Side-chain swaps in a minibinder against a Nocardia anti-sigma factor

The target was an anti-sigma factor from Nocardia, or possibly one domain of it: MSERVSESVTETTTVAVTVPATPEQLTMLRALAETVLLIADFGLDEVTDIRLALDEIATVLLQDAVPESTISCAFTYREGVLKAVIQAVGRSETEVGAGSFGWHIVQTLTDSVTATRAPFDAAVDGYPTVVEFVWARGELDEQ

The starting design was a helical minibinder of 63 residues: GNEYTAAKIILAFRKEFERTGDPEAGLAELESMIEDYEEEGEEDIAAALNIAKPFVEEIIANR

Backbone model:
């Protein structure tokens, strides 16, 4: 018996933006992230960490972005856990962020990060790419 | 604030150094990031990177 799980009904809030994959559009991604983090009442240290992680991920994806493609970012926040899904179409087969200091910063800043690059897709003229990171808000220190 | 972010940046540098054996490349990338974030007006991020930089330089000097 397959169970088509309605996991979306358990999510509290998902806010997303899709913009052209150009450096000029990073401002929109940053504004969305900042707004989400303020509403979710993240601490200032956490906001800086999450913004840096997002900026580094977006920079890596934009450096390899197929011309005239888009980049999207979706934030889901529930019960102290932020999940971000960043999607773009890459020009190269190279592993996302391989051997870069910026990518190691992302790995250290977030509780987990994964990057998946699908095989070449002629419909989008490139390699569909998904980066997902998770951040648990720091409640262990009894704010 | 920016000190917690800087500490994580320093940790990332140590991990990158352990993996590559090329700490000068990591410092060069850190310096490039500082320049880029300052130009883009990302003051908090740039501040954290600037706090991390002298510790990274010390790690390289003592390797």
């Amino acid at each position: 018996m397959s169970e088509r799980v309605s996991e979306s009904v358990t999510e509290t809030t998902t806010v997303a933006v899709t913009v052209p994959a150009t450096p000029e559009q990073l401002t929109m991604l940053r504004a969305l992230a900042e707004t989400v983090l303020l509403i979710a009442d993240f601490g200032l240290d956490e906001v800086t960490d999450i913004r840096l992680a997002l900026d580094e991920i977006a920079t890596v994806l934009l450096q390899d972005a197929v011309p005239e493609s888009t980049i999207s970012c979706a934030f889901t926040y529930r019960e102290g856990v932020l999940k971000a899904v960043i999607q773009a179409v890459g020009r190269s087969e190279t592993e996302v962020g391989a051997g870069s200091f910026g990518w190691h910063i992302v790995q250290t800043l977030t509780d987990s990060v994964t990057a998946t690059r699908a095989p070449f897709d002629a419909a989008v003229d490139g390699y569909p790419t998904v980066v997902e990171f998770v951040w648990a808000r720091g409640e262990l220190d009894e704010q | 604030g920016n000190e917690y972010t800087a500490a994580k940046i320093i940790l990332a540098f140590r991990k990158e150094f352990e993996r590559t054996g090329d700490p000068e490349a990591g410092l060069a990338e850190l310096e490039s990031m500082i320049e880029d974030y300052e130009e883009e007006g990302e003051e908090d991020i740039a501040a954290a990177l600037n706090i991390a930089k002298p510790f990274v330089e010390e790690i390289i000097a003592n390797r």

The site on the target was mostly helical. One part was rich in charge, with Arg30, Asp45, Asp49, Arg51, Asp55 and Glu56 alongside Leu52. The other ran from a loop at Gly99 and Ser100 into a helix bearing Phe101, His104, Ile105, Thr108 and Leu109.

All structures and outcomes here were computed, so they are plausible predictions that no measurement has verified. Each mutant was made from the best design so far, called the parent, and compared with it.

The predicted binding outcome for Glu29Trp was a loss. In the binder's second helix, Glu29 had hydrogen-bonded to the backbone of target Phe101 and Gly102. The mutant could not be placed reliably, but a carboxylate suits the exposed backbone amides at the start of a helix, and tryptophan probably could not fill that role.

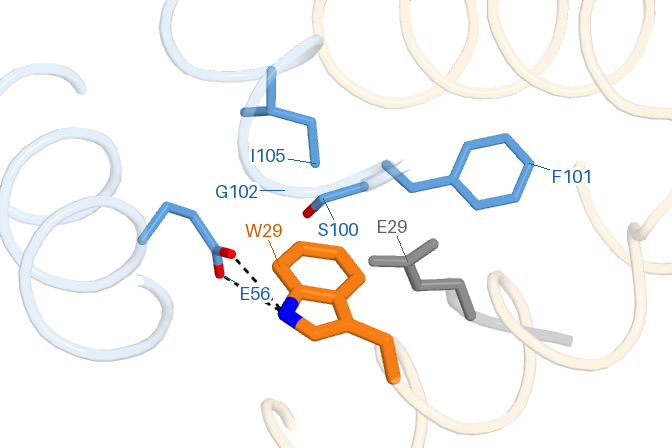
Glu29Trp near target Phe101 and Gly102, with the old side chain gray, the new one orange and target residues blue. Dashes in these pictures mark polar contacts in a single prediction; a bond that most other predictions lack is treated as absent in the text.

Our model suggested that Tyr37Trp/Glu40His hindered recognition of the target. Binder Tyr37 had rested against target Leu52 and Asp55 and hydrogen-bonded to Glu56, while binder Glu40 had formed a salt bridge with target Arg30. With the mutant's placement uncertain and both residues changed together, neither swap could be singled out.

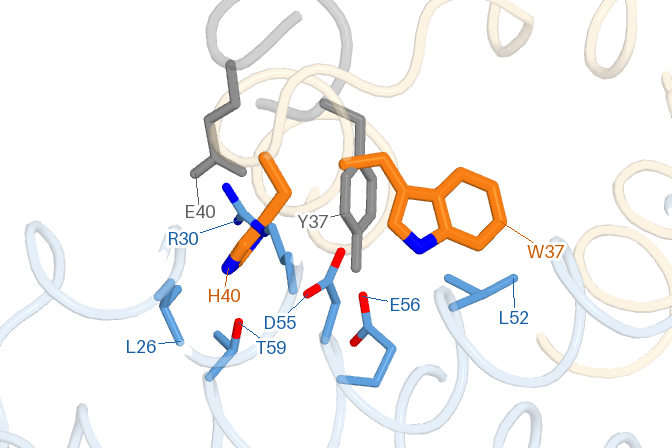
Tyr37Trp/Glu40His laid onto the parent's pose, near target Arg30, Leu52, Asp55 and Glu56.

The Tyr4Pro/Asp36Tyr mutant was weighed against the parent, and its predicted binding was judged far better. In the first helix, proline kept tyrosine's contact with target Asp45, although binder Gly1 lost its backbone hydrogen bond to that residue. In the second, Asp36 had lacked a steady partner, whereas Tyr36 hydrogen-bonded to target Arg30. Either swap could have contributed, and both passed into the new parent.

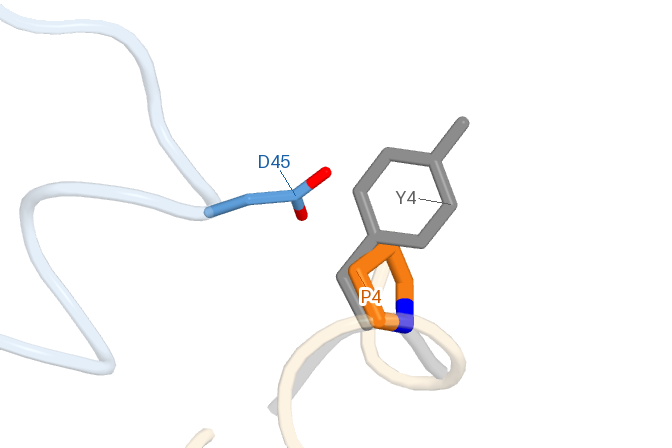
Tyr4Pro beside target Asp45.

For Lys8Ser, the model returned greatly impaired binding. Binder Lys8 had formed a salt bridge with target Asp49 and lain against Thr108 and Leu109, linking the two parts of the site. Serine touched only Leu109, and presumably lacked both the reach and the charge for the job.

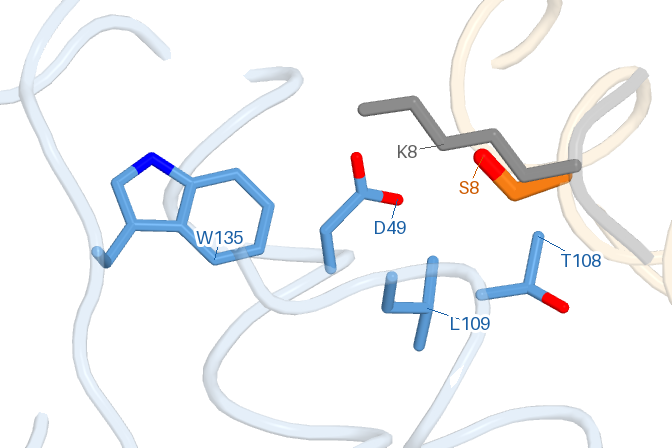
Lys8Ser with target Asp49, Thr108 and Leu109.

Gly1Ile/Ile45Val came out as a predicted loss. The binder's first residue only grazed target Asp45 in either form. In the third helix, Ile45 had touched target Arg51 and Leu52, but the shorter valine reached only Leu52. That may have outweighed a new hydrogen bond from binder Arg19 to target His104, though the swaps were not tested separately.

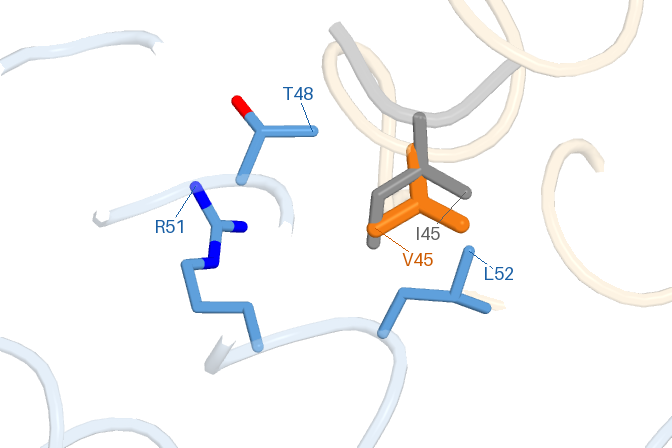
Ile45Val with target Thr48, Arg51 and Leu52.

Modelling suggested that Tyr36Thr weakened recognition. Threonine made no lasting contact where tyrosine had hydrogen-bonded to target Arg30. A long side chain seemed necessary to span the gap, which supported a role for Tyr36 in the earlier double mutant.

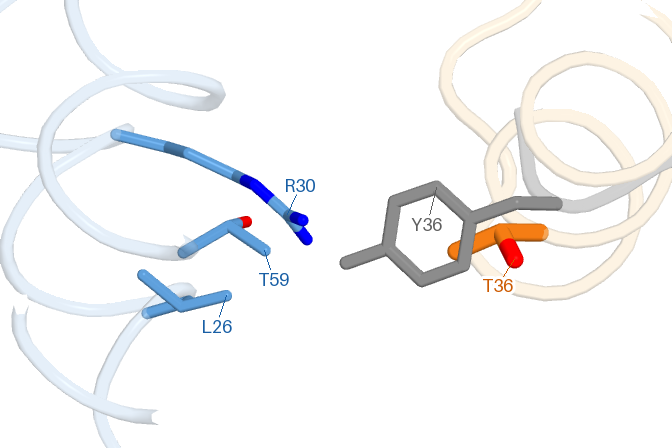
Tyr36Thr with target Leu26, Arg30 and Thr59.

Set against the parent, Ala12Ile was predicted to bind worse. Alanine, in the first helix, had sat against target His104 and Ile105, and isoleucine added Phe101 and Thr108. However, binder Ile9 lost target Leu52, and binder Leu11 lost target Thr108. The extra bulk probably held these neighbours away from the surface.

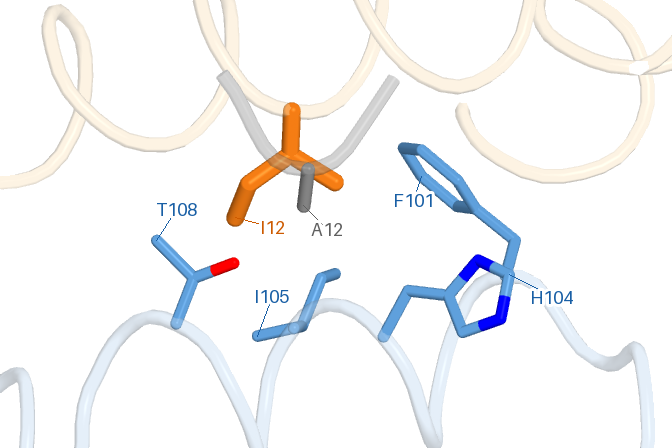
Ala12Ile among target Phe101, His104, Ile105 and Thr108.

The model's result for Ile45Phe was severely impaired binding. Phenylalanine kept isoleucine's contacts with target Arg51 and Leu52 and added Asp55, but binder Ile9 again parted from target Leu52. The rigid ring may have been too large for this space.

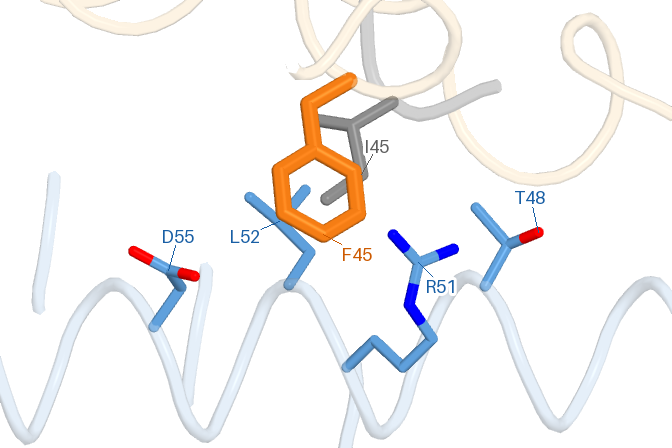
Ile45Phe with target Arg51, Leu52 and Asp55.

The computed binding outcome for Glu42Met was a gain. This binder loop glutamate had formed salt bridges with target Arg30 and Arg51, but had also sat close to the negative Asp55. Methionine lay against Arg30 and Asp55 instead. New hydrogen bonds also joined binder Tyr36 to target Asp55 and binder Asp44 to target Thr48. Relieving the repulsion was apparently worth more than the salt bridges, and this mutant became the parent.

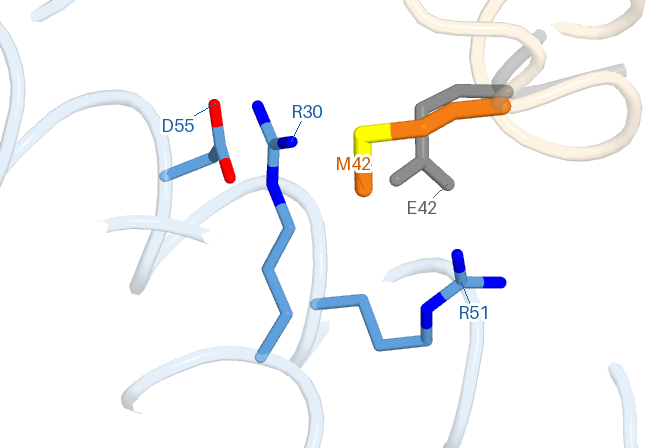
Glu42Met with target Arg30, Arg51 and Asp55.

Our model suggested that Pro4Gly left recognition about the same. Glycine gave up proline's contact with target Asp45, while the backbone of binder Gly1 regained its hydrogen bond there. The two changes may have cancelled, and the parent kept its proline.

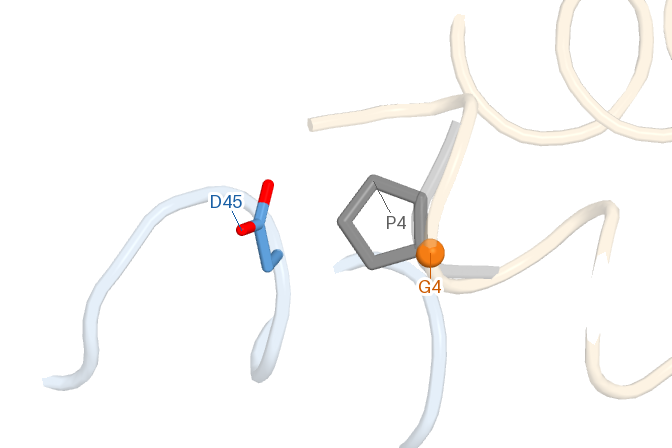
Pro4Gly beside target Asp45.

When Tyr37Arg was compared with the parent, its predicted binding was far worse. Arginine made salt bridges with target Asp55 and Glu56, but gave up the ring's packing, including that on Leu52. Binder Tyr36 and Asp44 also lost their recently gained hydrogen bonds. Charge pairing at a protein surface has to compete with water, and here it seemed a poor substitute for a well-fitted ring.

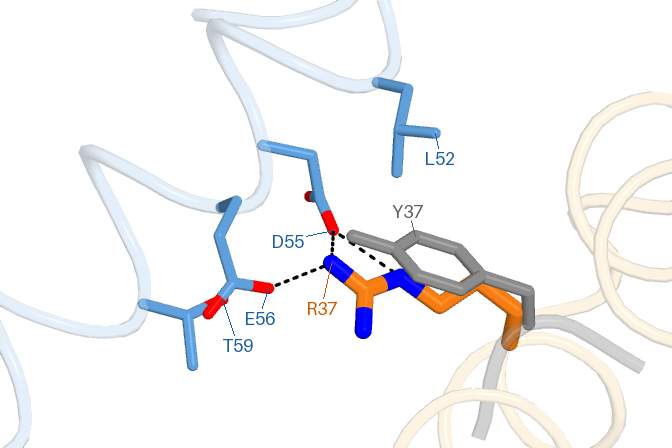
Tyr37Arg with target Leu52, Asp55 and Glu56.

For Arg19Glu, the model reported improved binding. Arginine, in the first helix, had simply leaned on target His104, whereas glutamate both touched it and hydrogen-bonded to it. Binder Glu16 lost its own hydrogen bond to that histidine, and binder Ile9 lost contact with target Ile105, so the contacts did not fully explain the gain. The swap was carried forward.

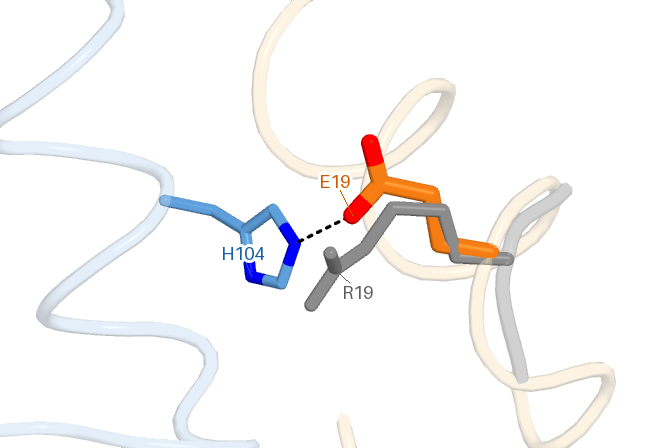
Arg19Glu beside target His104.

Phe13Ser/Ile45Tyr amounted to a large predicted loss, and no dependable bound arrangement emerged. Binder Phe13 had contacted target Phe101, and binder Ile45 had contacted target Arg51 and Leu52. Removing one ring could have hurt, as could adding another where phenylalanine had already fared badly.

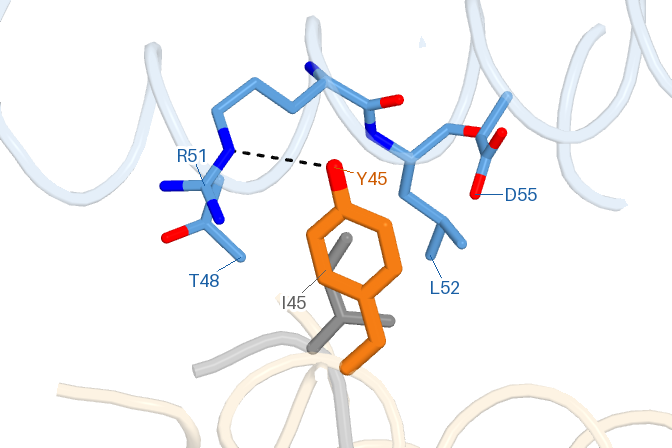
Ile45Tyr with target Arg51, Leu52 and Asp55.

The model indicated that Tyr37Lys hindered recognition. Like arginine, lysine paired with target Asp55 and Glu56 and abandoned Leu52, while binder Tyr36 lost its hydrogen bond to target Asp55. This reinforced the inference that tyrosine's packing and hydroxyl suited the spot better than a positive charge.

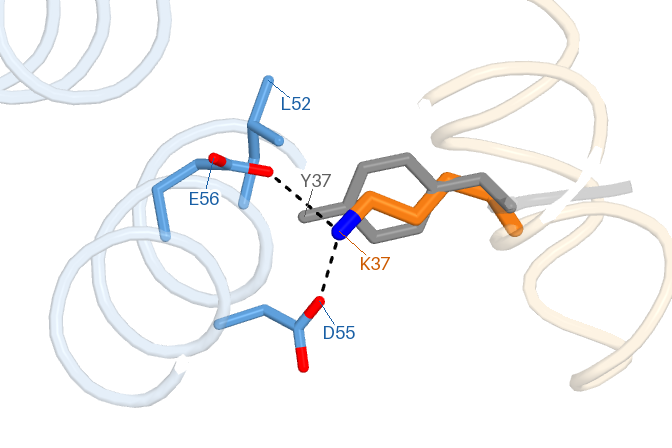
Tyr37Lys with target Leu52, Asp55 and Glu56.

Relative to the parent, Lys8Glu was judged far worse in predicted binding. The model could not settle on a placement for it. The swap put a negative charge where lysine had paired with target Asp49, probably turning attraction into repulsion.

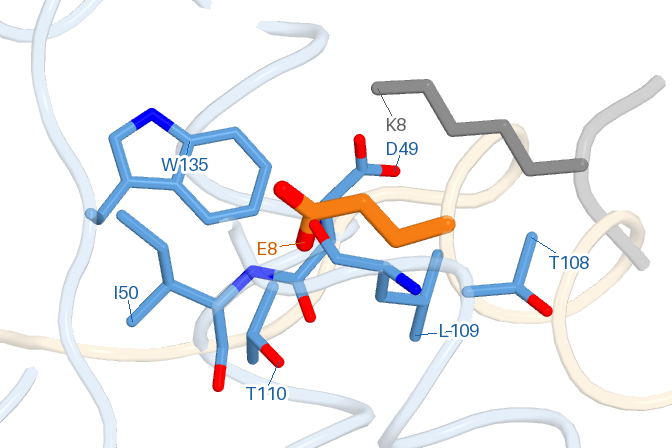
Lys8Glu laid onto the parent's pose, near target Asp49, Thr108 and Leu109.

The model's output for Glu16Phe was improved binding. By then binder Glu16 lay against target Phe101 and His104 without a hydrogen bond. Phenylalanine kept both contacts and added target Ser100, although binder Met33 lost touch with target Phe101. An aromatic ring plausibly suited these two target rings better than a carboxylate did, and the swap was kept.

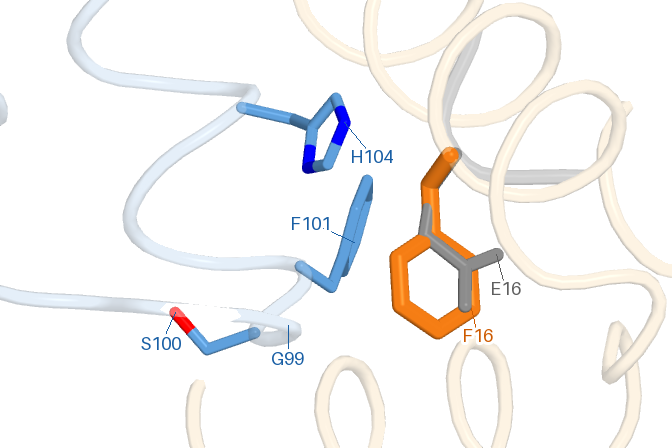
Glu16Phe with target Ser100, Phe101 and His104.

The best design overall carried Tyr4Pro/Glu16Phe/Arg19Glu/Asp36Tyr/Glu42Met and was predicted to bind far better than the start, with a confidently modelled interface: GNEPTAAKIILAFRKFFEETGDPEAGLAELESMIEYYEEEGMEDIAAALNIAKPFVEEIIANR

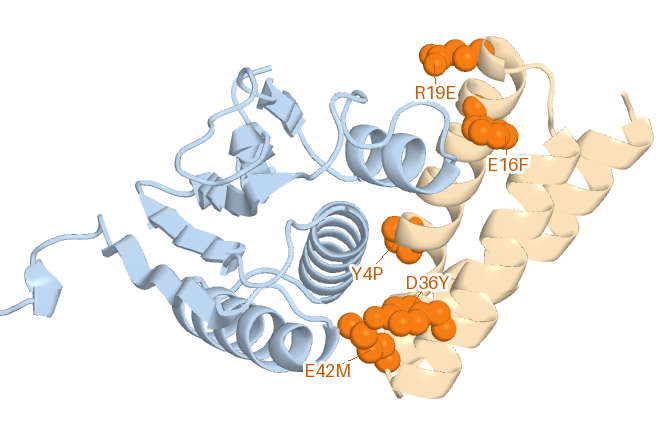
The whole final complex, with the target pale blue, the binder pale orange and side chains that differ from the start as orange spheres.

Around target Phe101 and His104, the predictions favored a binder with aromatic side chains at position 16 and, less certainly, 13, together with a small alanine at 12. They favored glutamate where it could hydrogen-bond, at 19 to the histidine and at 29 to the target backbone.

On the charged part of the site, they favored a binder with lysine at 8 for target Asp49, tyrosines at 36 and 37 for reach, packing and hydrogen bonds, neutral methionine at 42 and a medium-sized isoleucine at 45. Position 4 accepted proline or glycine. They disfavored extra bulk at 12 or 45, acidic side chains facing target Asp49 or Asp55, and trading the ring of binder Tyr37 for a positive charge, even when that created salt bridges.